# Tracing a minibinder's interface with a xylanase

The target was an endo-1,4-beta-xylanase from Cyanophyceae, or possibly one domain of it: VYNEGELEYNEEHQQGVLKLLERLKAKGTPVAALGVQSHLWGNRFDLNYKKFGKFLKNVADLGLKIMITELDVIDKDLPLDIAKRDRLVAIAYEDYLNTVLAEKAVIAVVNWGFTDRHNWITPSIPRQDGAPARPLPFDTNLQPKLAWNAIARAIDRSPKR

The starting design was a minibinder of 78 residues: QRDRTHMIFVVEPHEPDLKLMVIFLDDGVRLLVIFDTGDDAENVDEVRADGRRFRVVIRVHELPDGRLEIDVTVEELD

Predicted structure:
Amino acid sequence: VYNEGELEYNEEHQQGVLKLLERLKAKGTPVAALGVQSHLWGNRFDLNYKKFGKFLKNVADLGLKIMITELDVIDKDLPLDIAKRDRLVAIAYEDYLNTVLAEKAVIAVVNWGFTDRHNWITPSIPRQDGAPARPLPFDTNLQPKLAWNAIARAIDRSPKR
Amino acid sequence: QRDRTHMIFVVEPHEPDLKLMVIFLDDGVRLLVIFDTGDDAENVDEVRADGRRFRVVIRVHELPDGRLEIDVTVEELD
């Protein structure tokens, strides 16, 4: 699996990776799948889902599978209020997954953690207000958050592979 | 005859105690597995989905450059 970050928001990077994959396939290099890290920013409303979906289809047309490898939602610039923040995190998960899971070549989704108790973002991308990040589908008490429901809905509504 | 799904992917380690949640969607199957990314960890689980049984083996290896190689095998059981 060739794993890449920063694809979701960057059309120029998408095209560069697509050209690289085309060259690798033409040379017979054994690449079976593209990994898309998917560290999402909860306040990035400029993700062009239509163009990203087209990018994924173009990868699939090369005969490659796709894996979502490091999914979480960065909440650094989201409201401090937990209810509002969790709703925005859930929206990010659902909109993204509805887009990527429509592509049948996507065969796995890996969340980068599952509970807010143990997450990469709190130490690495801290909030300005000092509150712990809430990037994941289960809270610190291992109870499902709205993001879990969003993930579950997206999976249930996705086409079978 | 039994088929195996075998996936290998490499990730940057950012937190040594991170647990991952993996959803597999291949072959008409929706499986959810939670595993630890501890050094050289092997996670073996038997799961049921839609009346079918599966063995999931997840091996996590630290590469010389510090990245993690995650090797996932999903095998349907009789």

The site centred on target residues Ile107 to Phe114. The binder's second strand ran along this stretch, making backbone-to-backbone hydrogen bonds like those in a beta sheet, while its side chains reached the target's helical Trp148 and Ile155. The binder's first strand lay against target Met67, Thr69 and Glu70, and the loop between the two strands met target Trp112 and Trp120. All structures and binding effects here were computed, and experiments would be needed to confirm them.

## 1. V22I, I23V and L25K

Binder Val22 rested on target Val110. Binder Ile23 and Leu25 paired with the backbones of target Val109 and Ile107, respectively, and both touched Ile155.

The calculation disfavored this mutant, leaving the starting design as the running best. No reliable pose emerged. A charged lysine beside two target isoleucines may have been costly, though its effect was not isolated.

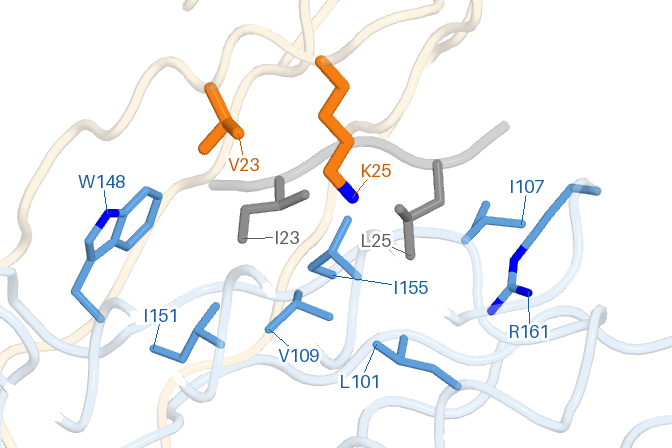
L25K and I23V are laid onto the earlier pose near target Ile107, Val109 and Ile155, with old side chains gray, new ones orange and target residues blue. The close-ups each come from a single predicted structure, whose polar contacts are dashed; some don't hold up in repeat predictions, and the text doesn't count them.

## 2. K19F, L20H and M21N

Binder Lys19 paired with target Gly113, and binder Leu20 touched target Val110 and Trp112. Binder Met21 paired with target Asn111 and lay against Phe114 and Trp148.

These replacements were predicted to be harmful, and the binder could not be placed with confidence. Histidine and asparagine plausibly made poor partners for this nonpolar surface, since burying polar groups costs them their bonds to water.

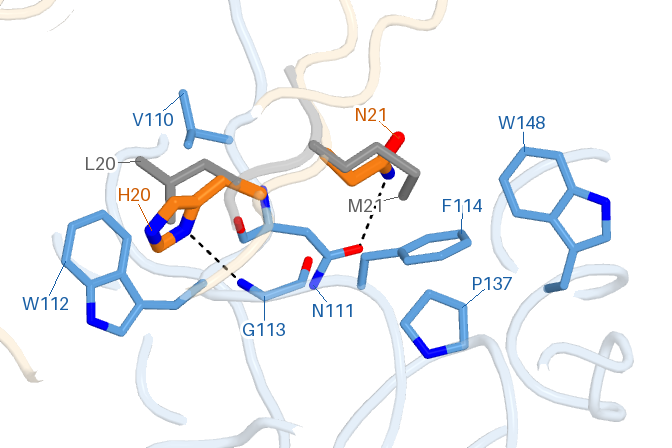
M21N and L20H are shown with target Val110, Asn111, Trp112, Phe114 and Trp148.

## 3. I8V

This replacement removed one carbon from binder Ile8, a first-strand residue that only grazed target Val1.

The mutant was strongly favored by the calculation and became the running best. Val8 still only grazed target Val1, but the binder shifted. Its Glu12 gained a backbone hydrogen bond to target Glu70, and its Pro16 settled against target Gly113 and His118. Binder Leu18, Lys19 and Leu20 lost their respective contacts with target Trp112, Gly113 and Val110.

Target Val109 now paired with binder Val22 instead of Ile23, suggesting that the strand had slipped by one residue. The gain probably came from this new seating, although the contacts did not reveal why valine prompted it.

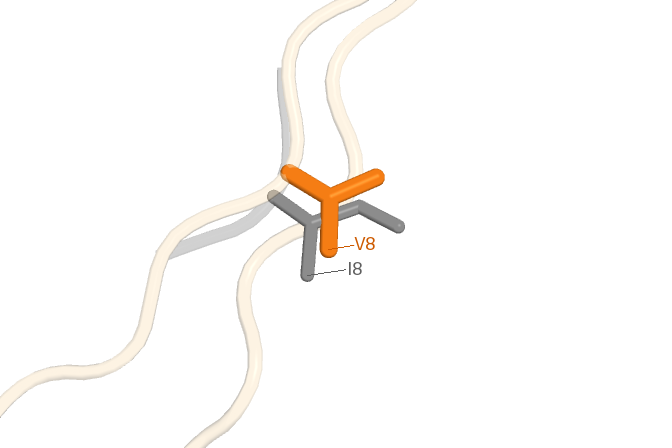
I8V is shown with no target residue close enough to draw.

## 4. M21V, V22T and L25F

In the shifted pose, binder Met21 touched target Val110, binder Val22 leaned on target Ile155, and binder Leu25 skimmed target Arg161.

By the score, this mutant was inferior to the running best. All three new residues kept the same partners, so the contacts offered no clear explanation. Threonine resembles valine in shape, but its hydroxyl may have suited target Ile155 less well.

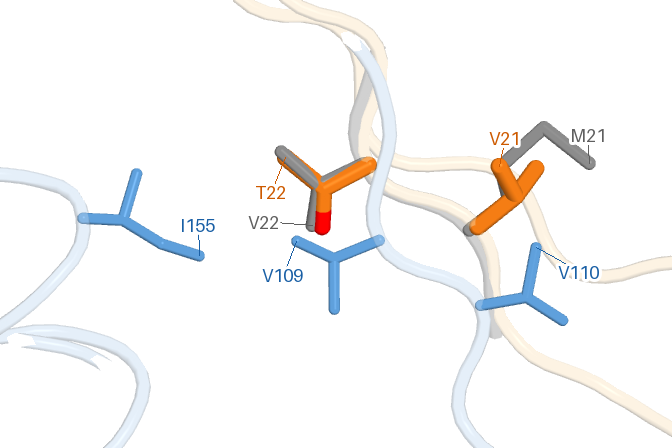
V22T and M21V appear beside target Val109, Val110 and Ile155.

## 5. E15K, K19A and I34L

Binder Glu15 shared a backbone hydrogen bond with target Trp120. Binder Lys19 lay on target Trp112, and binder Ile34, in the third strand, met target Phe114.

The combination was predicted to be helpful and joined I8V in the running best. Lys15 now lay against target Trp112, while Ala19 and Leu34 kept their predecessors' partners. Binder His14 exchanged packing on target Trp112 for a backbone hydrogen bond to it. Binder Asp17 took over from Pro16 against target His118, and binder Leu20 reached target Trp148.

Lysine's long, positively tipped side chain suits an aromatic face and may have helped reseat the loop, but no single replacement could be credited.

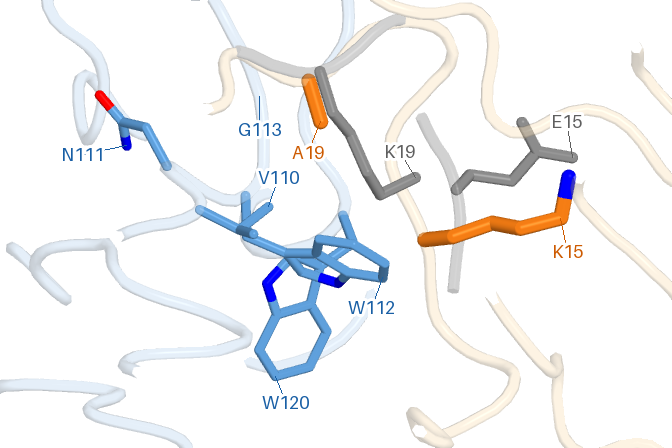
K19A and E15K are drawn with target Trp112, Gly113 and Trp120.

## 6. V22F

Binder Val22 hydrogen-bonded to the backbone of target Val109 and placed its small side chain against Ile155.

The calculation strongly disfavored phenylalanine here and gave no dependable pose. The ring was probably too large to fit beside the target helix while the strands stayed paired.

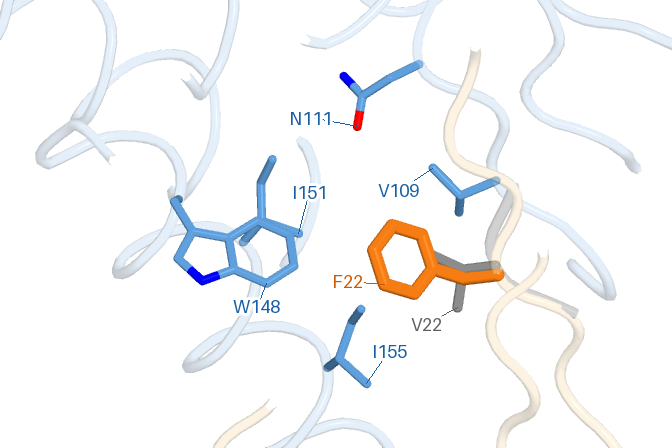
V22F is shown among target Val109, Trp148, Ile151 and Ile155.

## 7. L20I, L25E and L34I

Binder Leu20 paired with target Asn111 and nestled against Phe114 and Trp148. Binder Leu34 also touched target Phe114, while binder Leu25 brushed target Arg161.

This mutant was far inferior by the score, and its placement was uncertain. Isoleucine branches closer to the backbone than leucine and may have fitted position 20 poorly. Earlier designs had docked with Ile34, making that reversal a less likely cause on its own.

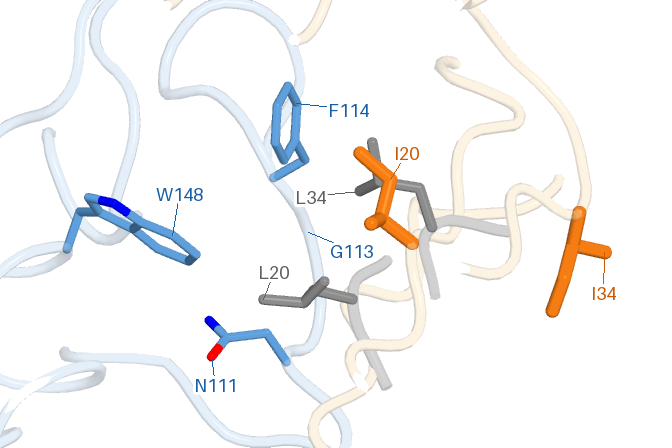
L20I and L34I appear with target Asn111, Phe114 and Trp148.

## 8. F9H

Binder Phe9 covered a patch formed by target Val1, Met67, Thr69 and Val110.

Histidine was predicted to be harmful. It made a backbone hydrogen bond to target Asn3 but gave up the patch, and binder Met7 lost target Met67, Ile107 and Ala108. A new contact between binder Leu68 and target Trp112 evidently did not compensate. The smaller, more polar ring probably anchored the first strand less well.

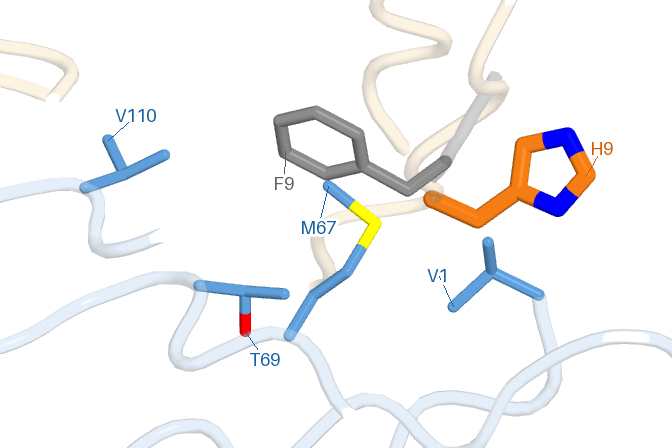
F9H is shown with target Val1, Met67, Thr69 and Val110.

## 9. V10A, K15R and L32V

Binder Val10 made a backbone hydrogen bond to target Asn3, binder Lys15 lay on target Trp112, and binder Leu32 just reached target Trp148.

The set was heavily disfavored by the calculation. Ala10 kept the bond, but Arg15 only skimmed target Trp112 and Val32 had no lasting contact. Binder Glu12 gained a hydrogen bond to target Gln37 while pressing against Glu70. Repulsion between those glutamates and the thinner packing may both have contributed.

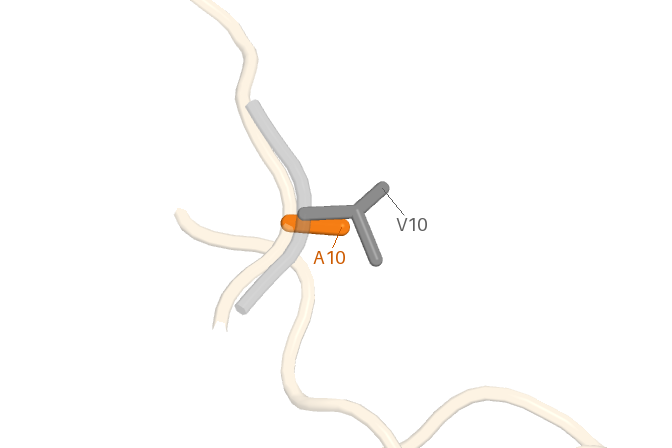
V10A is shown without target residues, none being near enough to draw.

## 10. V10Q, V11L and R30Q

Binder Val10 bonded to target Asn3, and binder Val11 touched target Glu70 and Trp112. Binder Arg30 hydrogen-bonded to the backbones of target Ile155 and Ser158, and also to that serine's side chain.

The mutant was inferior by the score. Gln10 lost its bond, Leu11 made no steady contact, and Gln30 retained only a bond to target Ser158. Binder Ala19 and Ile70 also came away from target Trp112. Uncovering that tryptophan and losing arginine's reach were both plausible costs.

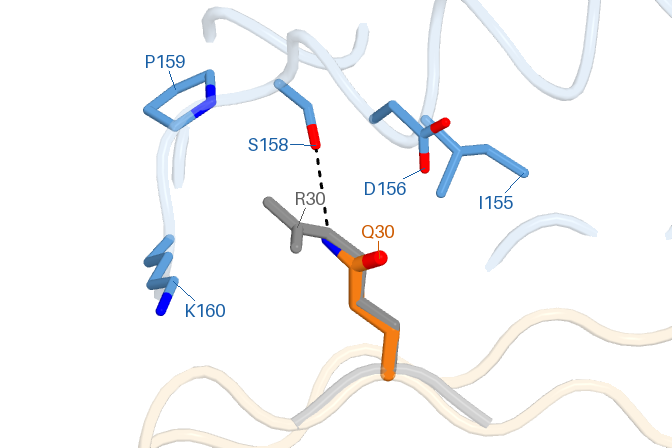
R30Q is drawn near target Ile155, Asp156 and Ser158.

## 11. E12K, L20F and I70K

Binder Glu12 made a backbone hydrogen bond to target Glu70, binder Leu20 touched target Phe114 and Trp148, and binder Ile70 rested on target Trp112.

Together the replacements were predicted to be very harmful. Lys12 lost the bond and Lys70 had no stable partner. Phe20 kept leucine's contacts and added packing against target Asn111 and Pro137, while binder Phe24 reached target Ile155. Either the losses outweighed these additions, or perhaps the larger ring was itself a poor fit.

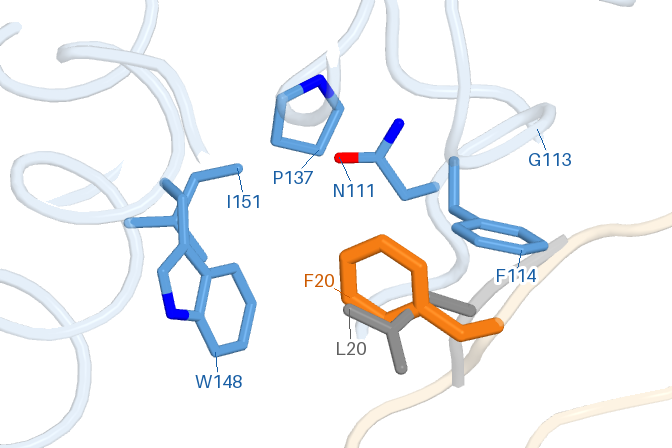
L20F is shown among target Asn111, Phe114, Pro137 and Trp148.

## 12. D26W

Binder Asp26 sat in a loop, in only glancing contact with target Arg161.

The calculation strongly disfavored tryptophan, which found no steady partner. The pose shifted: binder Leu18, Ala19 and Leu20 gained contacts, but binder Glu12 and His14 lost their backbone hydrogen bonds to target Glu70 and Trp112. A bulky residue at the rim apparently disturbed distant parts of the interface, by a route the contacts did not show.

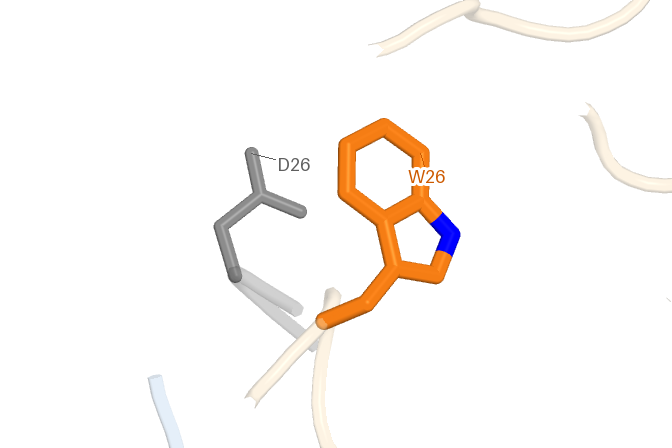
D26W is shown with the old binder laid onto the new pose and no target residue within drawing range.

## 13. F24L, D26L and L34F

Binder Phe24 paired with the backbone of target Ile107 and packed against Leu101, Ile107 and Arg161. Binder Asp26 brushed target Arg161, and binder Leu34 met target Phe114.

By the score, the mutant was far inferior. Leu24 and Leu26 made only faint contact around target Ile107, although Phe34 stayed on target Phe114. Binder Leu18 and Leu20 gained packing, but binder His14 and Pro16 lost their respective links to target Trp112 and Gly113. Losing both packing and strand pairing at position 24 was probably part of the cost.

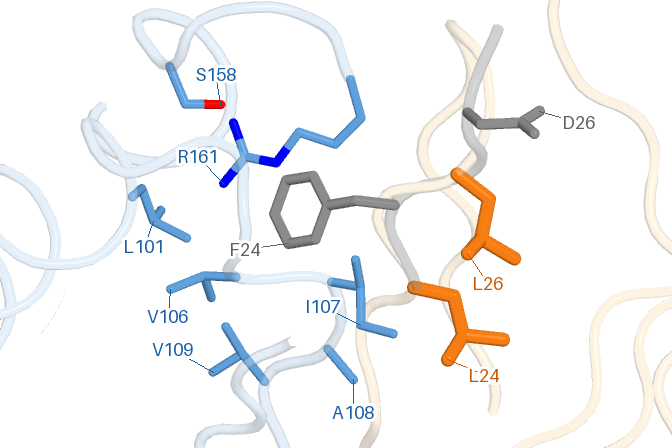
F24L and D26L appear with target Leu101, Ile107, Ala108 and Arg161.

## 14. E12P

Binder Glu12, just past the first strand, held target Glu70 through a backbone hydrogen bond.

Proline was predicted to be very harmful. It touched target Glu70 without making that bond, and binder Ala19 lost target Trp112. Proline lacks an amide hydrogen and restricts the backbone, either of which could explain the missing bond.

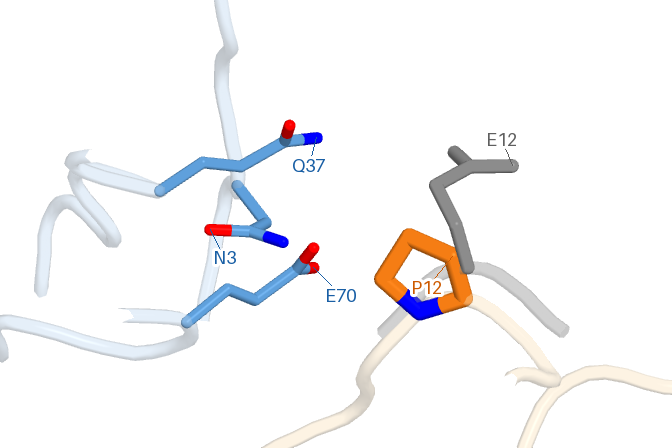
E12P is drawn with target Asn3, Gln37 and Glu70.

## 15. G28D

Binder Gly28, in the third strand, lay just within reach of target Lys160 and Arg161.

Aspartate was disfavored by the calculation, even though it settled against the oppositely charged target Lys160 and binder Phe24 gained target Ile155. The contacts did not explain this result. Glycine may have permitted a backbone shape that aspartate adopted less easily.

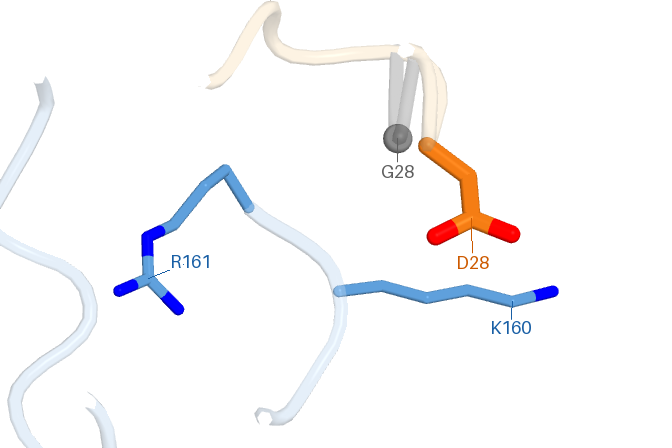
G28D is shown beside target Lys160 and Arg161.

## 16. F24I

Binder Phe24 spanned target Leu101, Ile107 and Arg161 at one end of the paired strand.

The isoleucine mutant was far inferior to the running best by the score. Ile24 kept the backbone pairing and still touched target Ile107 and Arg161, but it met Val106 in place of Leu101. Binder Arg30 gained contacts with target Ile155 and Pro159 while approaching the like-charged Arg161. Since leucine had also missed target Leu101, the reach of the phenyl ring probably mattered.

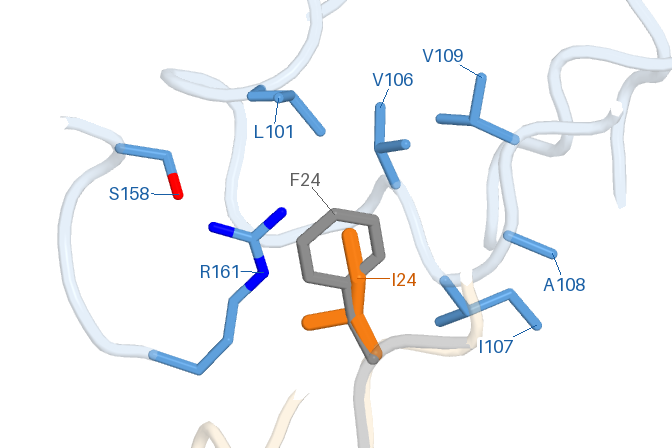
F24I appears among target Leu101, Val106, Ile107 and Arg161.

## 17. H14W, P16L and D26Y

Binder His14 made a backbone hydrogen bond to target Trp112 and touched Trp120. Binder Pro16 lay on target Trp112 and Gly113, and binder Asp26 grazed target Arg161.

The calculation strongly disfavored this mutant and produced no trustworthy pose. Added bulk and the loss of proline's rigidity may have deformed the loop facing target Trp112. Tyrosine at position 26 was also suspect, given the earlier result with tryptophan.

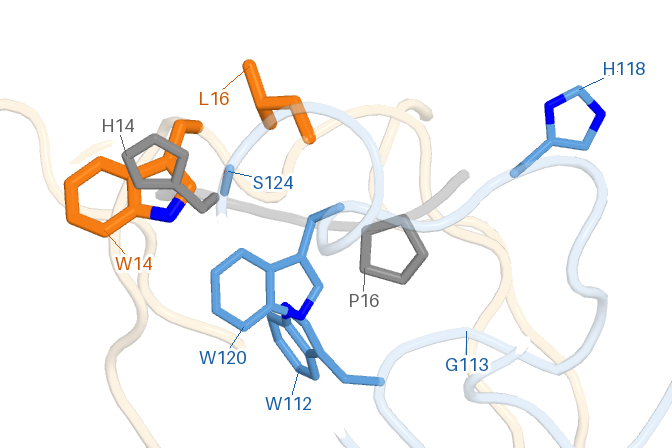
H14W and P16L are shown with target Trp112, Gly113, His118 and Trp120.

## 18. F9W, A19F and I23L

Binder Phe9 covered target Val1, Met67, Thr69 and Val110. Binder Ala19 sat on target Trp112, and binder Ile23 lightly touched target Ile107.

These replacements were predicted to be harmful. Trp9 covered the same patch, Phe19 added target Val110, and Leu23 remained peripheral. Binder Val8 gained a backbone bond with target Val1, but binder Glu12, His14 and Asp17 lost contacts with target Glu70, Trp120 and His118, respectively. The larger rings may have fitted at the loop's expense.

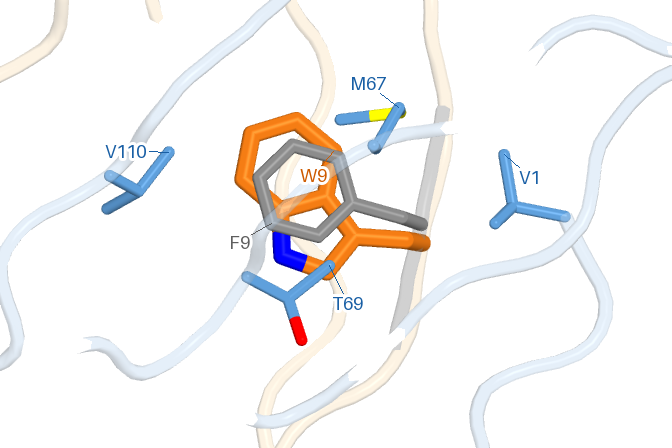
F9W is drawn against target Val1, Met67, Thr69 and Val110.

## The final design

Mutant 5, carrying I8V, E15K, K19A and I34L, was the overall best. It was far superior to the start by the score, and its interface was predicted with confidence.

Final sequence: QRDRTHMVFVVEPHKPDLALMVIFLDDGVRLLVLFDTGDDAENVDEVRADGRRFRVVIRVHELPDGRLEIDVTVEELD

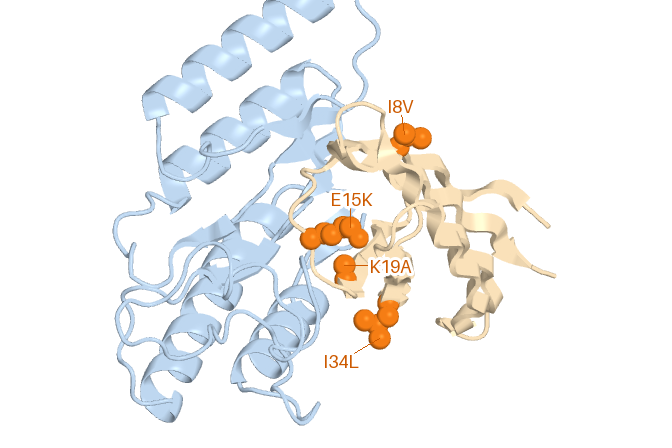
The whole final complex is shown with the target pale blue, the binder pale orange and the side chains that differ from the start as orange spheres.

## What this target wants from a binder

The predictions favored a strand paired with the target's backbone, with binder Leu18, Leu20, Val22 and Phe24 bonded to target Gly113, Asn111, Val109 and Ile107, respectively. The preferred side chains were nonpolar and specific in shape: leucine at 20 against target Phe114 and Trp148, a small valine at 22 against Ile155, and a phenyl ring at 24 reaching Leu101.

On the binder's first strand, the calculation preferred valine at 8 and phenylalanine at 9, the latter joining binder Met7 over target Met67. It also favored surrounding target Trp112 with binder Val11, Lys15, Pro16, Ala19 and Ile70, and keeping the hydrogen bonds of binder Glu12, His14 and Arg30. Much of this evidence came from combined replacements, so it was firmest at positions tested alone.

The changes to avoid, according to the predictions, were polar groups on the nonpolar patches, large rings at binder positions 22 and 26, aliphatic substitutes for the ring at 24, proline at 12 and aspartate at 28. Extra packing was seldom favored when it came at the cost of the loop's backbone hydrogen bonds.